Client: How does an antibody grip a surface crowded with acidic and basic side chains? Water already suits those groups, so a binder has to offer them something better.

Consultant: It has to match the charges and polar groups while covering whatever nonpolar surface is available. Here that site spans helices, strands and a loop of a bacterial HTH hxlR-type domain-containing protein.

Client: The target is: MTKKISNSEKLFHCPVEATLSQIGGKYKMIILCHLIHDGTLRYNELQKYIPQATAKMLTQQLKELEHDGIIHRKVYPVVPPKTEYSLTERGKTLTDIIHSMRDWGRKYMAGSFEE

The starting antibody Fv is: VH: EVQLVESGGGLVQPGGSLRLSCAASGFTLSSYLMHWVRQAPGKGLEWVAAIYSGDGETYYADSVKGRFTISADTSKNTAYLQMNSLRAEDTAVYYCSRSRNGSRLDVWGQGTLVTVSS VL: DIQMTQSPSSLSASVGDRVTITCRASQDIIAFLAWYQQKPGKAPKLLIYSADYLQSGVPSRFSGSRSGTDFTLTISSLQPEDFATYYCQQYYSYPYTFGQGTKVEIK

Predicted structure:
């Protein structure tokens, strides 16, 4: 079991709950799907891929993924500013989960998605 | 249209030097890795080197470390491979290709032939 | 370095045949594997990435699959334009490495 302690020494009830504490969220798995398949992306590219996300929500979800060590954020001091996001080694290990979600969607939600 | 065009190949003696160029068009280098991949006559593909244009970070195959230097000039949208201390086993067609970091080689140039022979 | 072992080295097949090419990684690479097609005198062309994603513009007769560190490229019904050499390539970590190639020839 991976143990993540907040202000209490409370353990999660099961491994699925523990996993969701790091990847649960409306856009987190969608962000990871793009990073796994498209590689390192800039913030504005993620906005284009996920136009339904408000800038506030996208930024918050990216911060949480970074805090949990799943993605790496790099800021370039150029004009205009450029921020890039990439998978950490830990983030890469989520690929099989992403592929399982994709396979379920392909089987049970055919016709509900684009390429 | 996204294109990569290699140039600078030719005949060179062992121990010599050569500089290859890879001119990119239809995209800017700023968010891409530029790669060199070579193929000796009748042989398979061998990855040689990469550079990330965003921060200048470089990566090399062990077979070329210390002899080859990859670089990029974003103002010219061009990547380079400086090849020094060339050996007969460096004889190959040299391809450039691009990727995002952590992703596949999606666009390839036509290749440029380097022949290292006395 | 991650070694990619590809098999067979060559095969002969007829138009319409189902062709299967395998590639084994020397260590876990998750699904960070691509397949390329190369015709004589031409640059490689990307076919499959992320083990089983079909590149845009590639015919659906090409498919990829993964079981652990074993990866498979399948051509469901071989066409005349598919006679080429095929390479797998890991992009999990540097240095990137290729399999030695599989030449698919007309029987």
């Amino acid at each position: 079991m991976t143990k993540k302690i907040s202000n209490s020494e409370k353990l999660f009830h099961c491994p699925v709950e523990a996993t969701l504490s790091q990847i649960g969220g409306k856009y987190k798995m969608i962000i990871l799907c793009h990073l796994i398949h498209d590689g390192t992306l800039r913030y504005n590219e993620l906005q284009k891929y996920i136009p339904q996300a408000t800038a506030k929500m996208l930024t918050q979800q990216l911060k949480e993924l970074e805090h949990d060590g799943i993605i790496h954020r790099k800021v370039y001091p150029v004009v205009p500013p450029k921020t890039e996001y990439s998978l950490t080694e830990r983030g890469k290990t989520l690929t099989d989960i992403i592929h399982s979600m994709r396979d379920w969607g392909r089987k049970y939600m055919a016709g509900s998605f684009e390429e | 249209e996204v294109q990569l065009v290699e140039s600078g190949g030719g005949l060179v003696q062992p121990g010599g030097s050569l500089r290859l160029s890879c001119a990119a068009s239809g995209f800017t280098l700023s968010s891409y890795l530029m790669h060199w991949v070579r193929q000796a006559p009748g042989k398979g593909l061998e990855w040689v080197a990469a550079i990330y244009s965003g921060d200048g970070e470089t990566y090399y195959a062990d077979s070329v470390k210390g002899r080859f230097t990859i670089s990029a000039d974003t103002s010219k949208n061009t990547a380079y491979l400086q090849m020094n201390s060339l050996r007969a086993e460096d004889t190959a067609v040299y391809y450039c290709s691009r990727s995002r970091n952590g992703s596949r080689l999606d666009v390839w140039g036509q290749g440029t032939l380097v022949t290292v022979s006395s | 370095d991650i070694q990619m072992t590809q098999s067979p080295s060559s095969l002969s097949a007829s138009v319409g045949d189902r062709v299967t090419i395998t590639c084994r990684a020397s260590q876990d690479i998750i699904a960070f594997l691509a397949w390329y097609q190369q015709k004589p005198g031409k640059a490689p062309k990307l076919l499959i990435y992320s083990a089983d994603y079909l590149q845009s513009g590639v015919p659906s007769r090409f498919s990829g699959s993964r079981s652990g560190t074993d990866f498979t490229l399948t051509i469901s019904s071989l066409q005349p334009e598919d006679f080429a050499t095929y390479y797998c390539q890991q992009y999990y970590s540097y240095p990137y490495t290729f399999g030695q190639g599989t030449k698919v020839e007309i029987k």

Consultant: All the structures and outcomes we discuss are computed, not measured. Numbering is sequential along each chain. Antibody residues are marked heavy or light, and the rest are the target's. Each mutant is compared with the parent, the best design so far.

Client: Is it correct to say that heavy glycine 54 to isoleucine, with light tyrosine 49 to phenylalanine, outperforms the parent in predicted binding?

Consultant: Correct, and this mutant becomes the parent. Heavy Gly54, in CDR-H2, only grazes Tyr76 and Lys82, whereas isoleucine packs against Tyr76. Light 49, a framework position, rests on His37 with either ring. Heavy Ser30 loses a backbone hydrogen bond to Lys82, and heavy Arg100 its packing on Asp38. This pair alone cannot show which mutation helps.

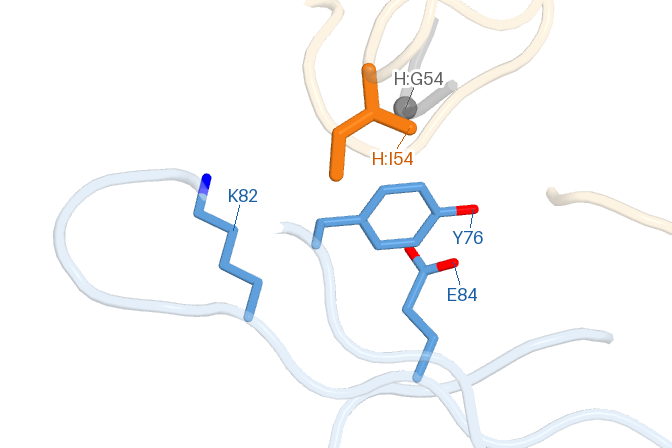
Heavy glycine 54 to isoleucine near Tyr76, Lys82 and Glu84, with the old residue gray, the new one orange and the target's residues blue. Only one of the repeated predictions is pictured each time, with dashes for its possible hydrogen bonds; the text goes by what most predictions agree on, which may be fewer bonds.

Client: Does heavy serine 31 to tyrosine, with heavy tyrosine 52 to phenylalanine, tend to improve or spoil predicted binding?

Consultant: It spoils it badly, so the parent stays. Heavy Ser31, in CDR-H1, hydrogen-bonds to Arg42, and heavy Tyr52, in CDR-H2, to Glu84. The mutant cannot be placed reliably on the target, so its contacts are unknown.

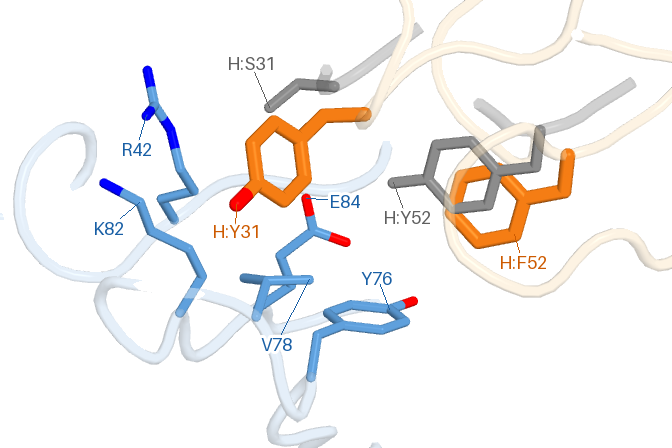
Heavy serine 31 to tyrosine and heavy tyrosine 52 to phenylalanine, with Arg42, Tyr76 and Glu84.

Client: Is the computed effect of light tyrosine 53 to tryptophan on affinity positive, negative or null?

Consultant: Positive, and it is carried forward. Both residues at this CDR-L2 position lie against His37, His99 and Arg102. The broader indole probably covers the histidine rings and the flat guanidinium group more fully, although light Ile30 loses contact with Thr95.

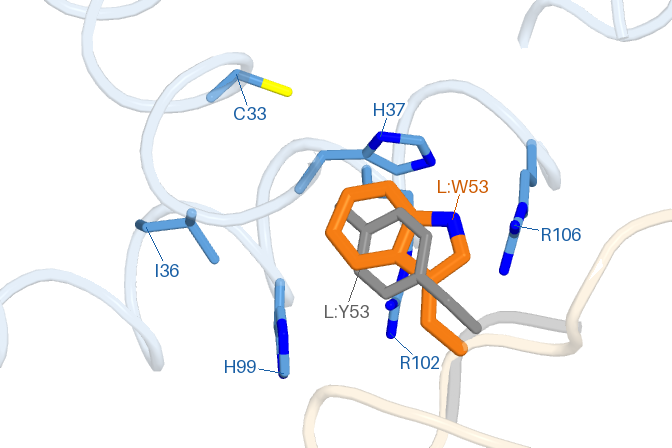
Light tyrosine 53 to tryptophan, with His37, His99 and Arg102.

Client: Is predicted binding worse or better with heavy serine 30 to aspartate and heavy tyrosine 52 to leucine?

Consultant: Neither, and the parent stays. In CDR-H1, heavy Asp30 keeps the backbone hydrogen bond to Arg42 and replaces serine's hydrogen bond to Lys82 with salt bridges to both residues. Heavy Leu52 gives up the hydrogen bond and packing with Glu84 and just brushes Tyr76. A gain may cancel a loss, or both may matter little.

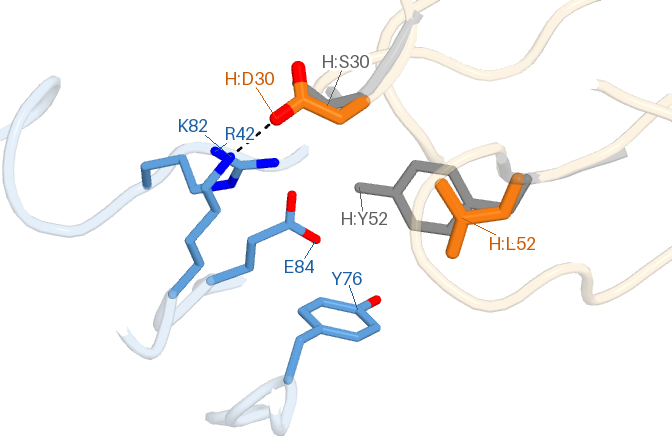
Heavy serine 30 to aspartate and heavy tyrosine 52 to leucine, with Arg42, Tyr76, Lys82 and Glu84.

Client: Would it be correct to expect light phenylalanine 49 to tyrosine to outperform the parent?

Consultant: Incorrect; it is predicted to underperform by a wide margin and is dropped. Both rings pack against His37, so the contacts do not explain it. The hydroxyl may be hard to accommodate, at least with light Trp53 present. This reversal suggests that phenylalanine contributed to the earlier double mutant's gain.

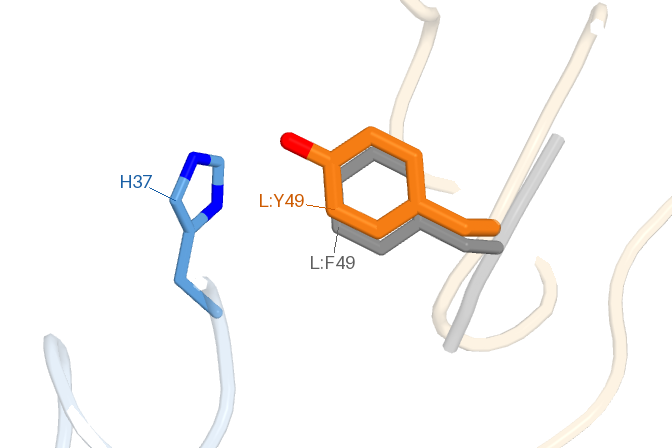
Light phenylalanine 49 to tyrosine, with His37.

Client: Does heavy isoleucine 54 to methionine improve or spoil modelled binding?

Consultant: It seems to do neither, so isoleucine stays. Both pack against Tyr76, which apparently accepts a branched or a flexible nonpolar partner.

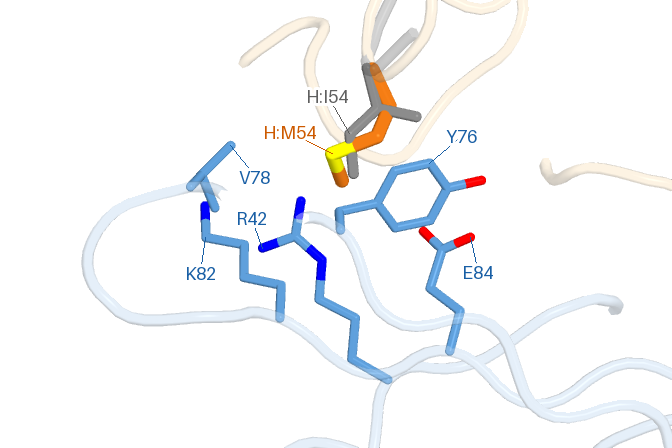
Heavy isoleucine 54 to methionine, with Tyr76, Val78 and Lys82.

Client: Is light aspartate 52 to leucine positive, negative or null for predicted affinity?

Consultant: Negative, and it is not kept. This CDR-L2 aspartate forms a salt bridge with Arg102. Leucine packs on His99 instead, and light Trp53 gains contact with Ile36 and Ile98. The added packing does not seem to repay the lost charge pair.

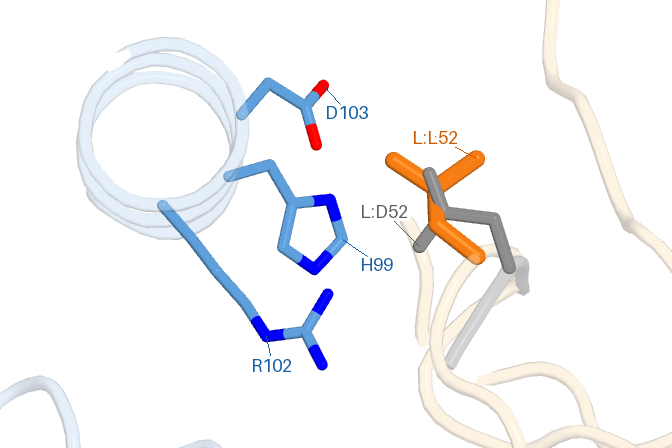
Light aspartate 52 to leucine, with His99, Arg102 and Asp103.

Client: Is binding expected to be worse or better with light serine 50 to tyrosine?

Consultant: Much worse, so serine stays. It hydrogen-bonds to His99 from CDR-L2, while the mutant yields no trustworthy complex. A large ring may simply not fit there.

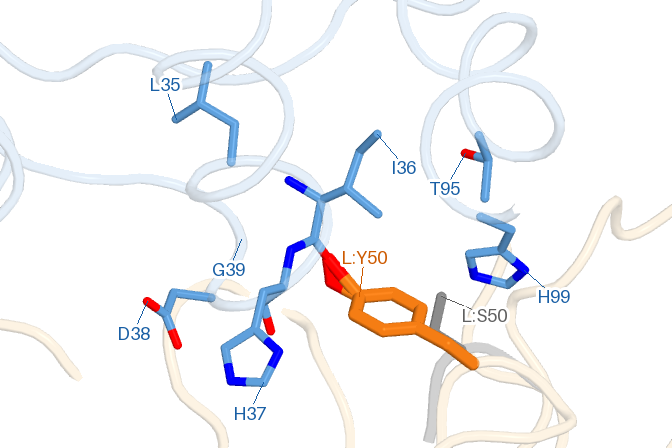
Light serine 50 to tyrosine, with Ile36, His37, Thr95 and His99.

Client: Is it correct that heavy tyrosine 52 to asparagine beats the parent in predicted binding?

Consultant: Incorrect; it is on par, and tyrosine remains. Asparagine trades the hydrogen bond and packing with Glu84 for a hydrogen bond to Tyr76. The Glu84 bond thus looks replaceable, which casts suspicion on heavy Tyr31 in the earlier pairing with heavy Phe52, without settling it.

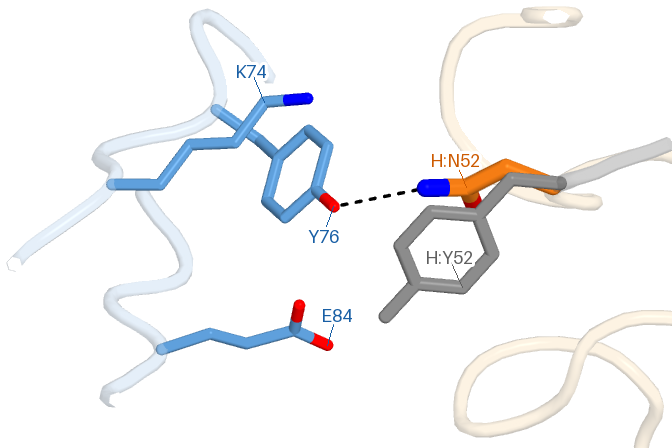
Heavy tyrosine 52 to asparagine, with Lys74, Tyr76 and Glu84.

Client: Does heavy isoleucine 54 to threonine tend to improve or spoil computed binding?

Consultant: It tends to spoil it, and the parent stands. Threonine still touches Tyr76, but is smaller and more polar. Since methionine matches isoleucine, the ring probably favors a sizeable hydrophobic neighbor.

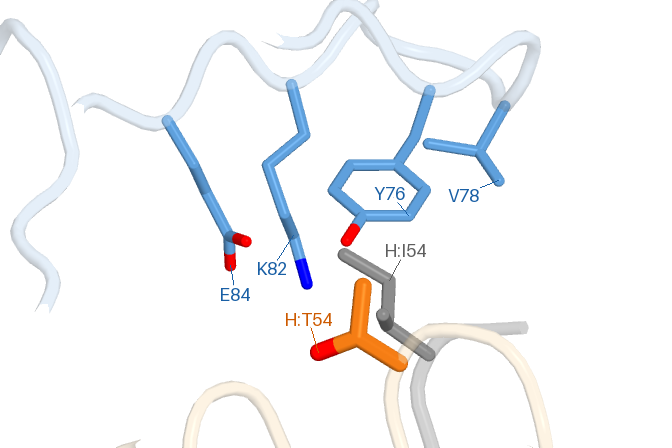
Heavy isoleucine 54 to threonine, with Tyr76, Val78 and Lys82.

Client: Is the predicted effect of heavy asparagine 101 to glutamate positive, negative or null?

Consultant: Positive, making this the new parent. This CDR-H3 position already binds Thr40, in the target's loop, through backbone hydrogen bonds. Glutamate keeps them and adds a side-chain hydrogen bond and packing with the same residue. Its longer reach and strongly accepting carboxylate plausibly explain the gain.

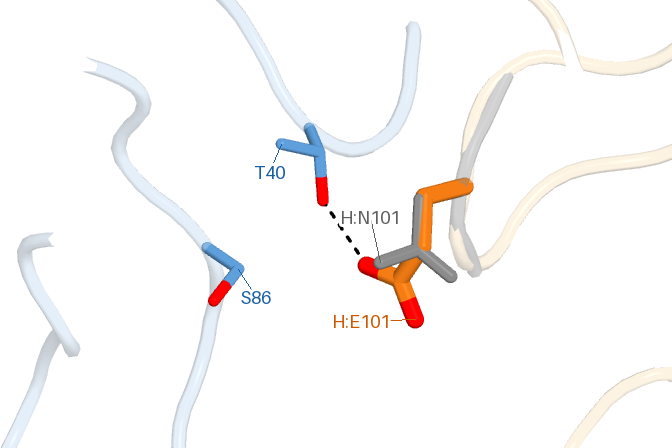
Heavy asparagine 101 to glutamate, with Thr40 and Ser86.

Client: Is modelled binding worse or better with light phenylalanine 32 to leucine and light serine 50 to aspartate?

Consultant: Far worse, and neither is kept. Light Phe32, in CDR-L1, packs against Lys92, whereas leucine finds no stable contact. Light Asp50 still hydrogen-bonds to His99, but light Trp53 leaves that histidine and picks up Arg106. Light Ile30 shifts from Thr93 to Thr95, heavy Arg100 loses Leu41, and heavy Arg104 gains a salt bridge with Asp38. The lost ring, the added charge or both could be responsible.

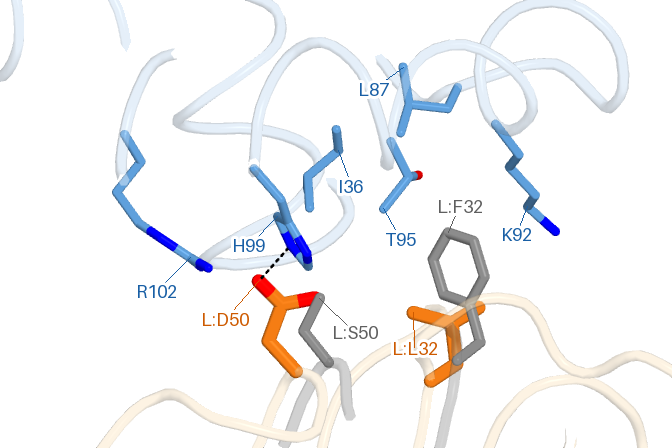
Light phenylalanine 32 to leucine and light serine 50 to aspartate, with Lys92, Thr95 and His99.

Client: Is it correct to predict that heavy serine 103 to lysine outperforms the parent?

Consultant: Incorrect; it is predicted to fall far short and is discarded. This CDR-H3 serine hydrogen-bonds to the backbone of Asp38. With lysine, no reliable binding arrangement emerges, perhaps because a long, charged side chain has no room so near the target's backbone.

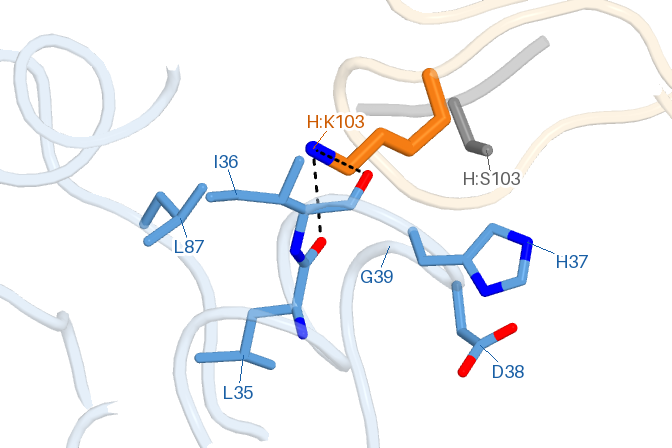
Heavy serine 103 to lysine, with His37, Asp38 and Gly39.

Client: Does light phenylalanine 49 to threonine, with light tyrosine 92 to leucine, improve or spoil predicted binding?

Consultant: It spoils it severely, so the parent stays. Light Thr49 hardly reaches His37. In CDR-L3, light Leu92 still packs against Lys92 but lacks tyrosine's hydrogen bond to Glu89. Light Ile30 also loses Thr93, while light Trp53 gains Cys33. Two rings go at once, so the cost cannot be assigned to either.

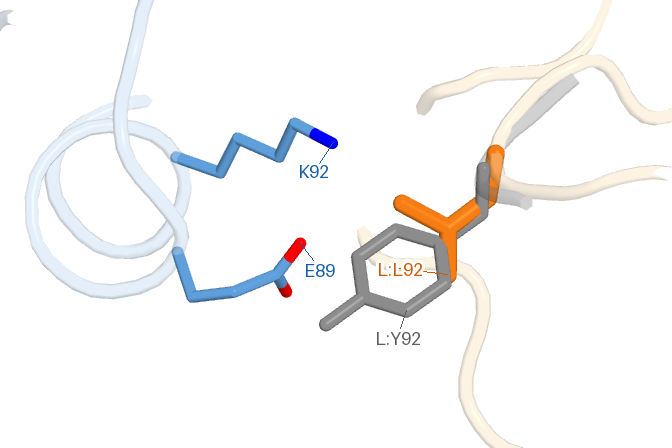
Light tyrosine 92 to leucine, with Glu89 and Lys92.

Client: Is light tyrosine 92 to phenylalanine positive, negative or null for computed affinity?

Consultant: Null, and tyrosine is retained. Phenylalanine keeps the packing on Lys92 and loses the hydrogen bond to Glu89. That bond therefore seems dispensable, and unlikely by itself to explain the previous mutant's decline.

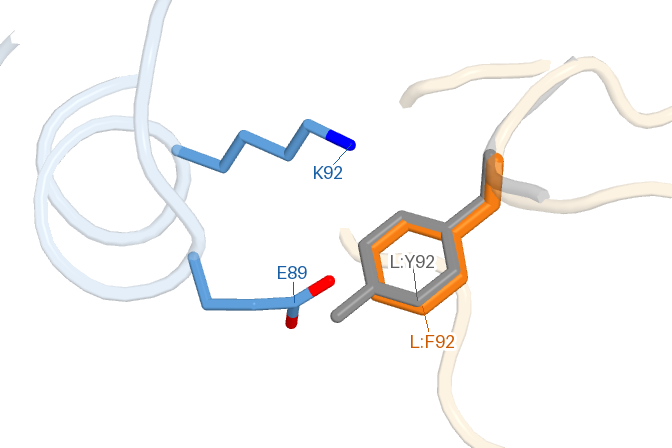
Light tyrosine 92 to phenylalanine, with Glu89 and Lys92.

Client: Is predicted binding worse or better with heavy serine 103 to glycine?

Consultant: Neither; it is about the same, and serine stays. Glycine loses the hydrogen bond to the Asp38 backbone and only skims Asp38 and Gly39. Heavy Arg104 gains a salt bridge with Asp38, possibly compensating, and heavy Arg100 swaps packing on Leu41 for Gly39. Set beside lysine, this suggests that small size matters more than the hydroxyl.

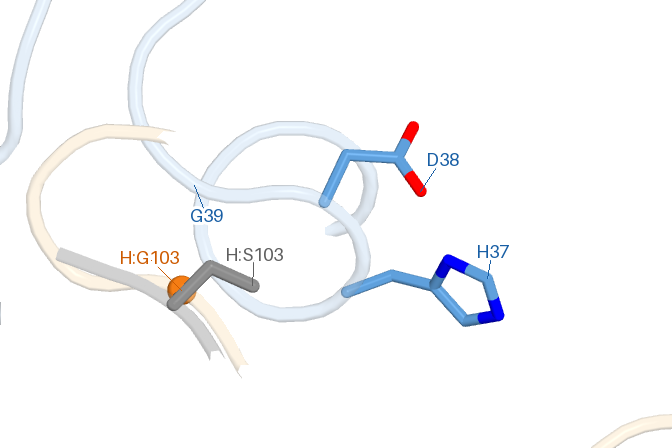
Heavy serine 103 to glycine, with His37, Asp38 and Gly39.

Client: Which design is best overall?

Consultant: The one with heavy Ile54, heavy Glu101, light Phe49 and light Trp53. It is predicted to bind far better than the start, with a confidently modelled interface.

Its sequence is: VH: EVQLVESGGGLVQPGGSLRLSCAASGFTLSSYLMHWVRQAPGKGLEWVAAIYSIDGETYYADSVKGRFTISADTSKNTAYLQMNSLRAEDTAVYYCSRSREGSRLDVWGQGTLVTVSS VL: DIQMTQSPSSLSASVGDRVTITCRASQDIIAFLAWYQQKPGKAPKLLIFSADWLQSGVPSRFSGSRSGTDFTLTISSLQPEDFATYYCQQYYSYPYTFGQGTKVEIK

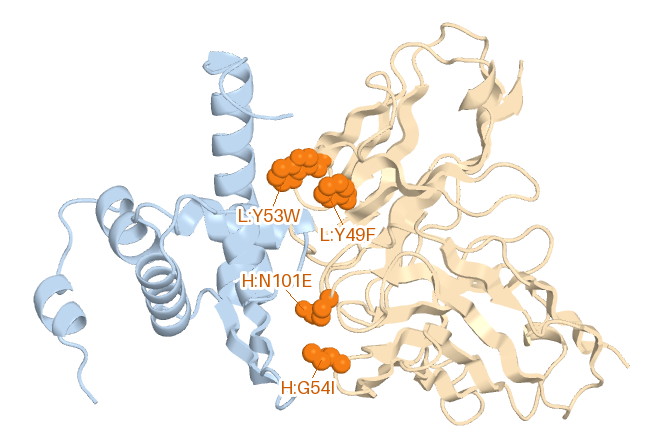
The whole final complex, with the target pale blue, the binder pale orange and side chains that differ from the start as orange spheres.

Client: So what does this target want from a binder?

Consultant: The predictions favor aromatic cover on its helices: phenylalanine at light 49 against His37, and tryptophan at light 53 across His37, His99 and Arg102, with light Asp52 pairing with that arginine. They also favor isoleucine or methionine at heavy 54 against Tyr76, glutamate at heavy 101 against Thr40, serine at light 50 and a small residue at heavy 103.

Light Phe32 and either tyrosine or phenylalanine at light 92 cover Lys92, though the need for those rings is not isolated. Salt bridges join heavy Asp55 to Lys74, heavy Arg100 to Glu45 and light Arg66 to Asp96, but no mutant tests them. The hydrogen bonds to Glu84 and Glu89 look negotiable.

The predictions argue against tyrosine at light 49 or 50, leucine at light 52, threonine at heavy 54 and lysine at heavy 103. Heavy Tyr31, light Leu32, light Asp50, light Thr49 and light Leu92 also call for caution, though each appears only alongside another mutation.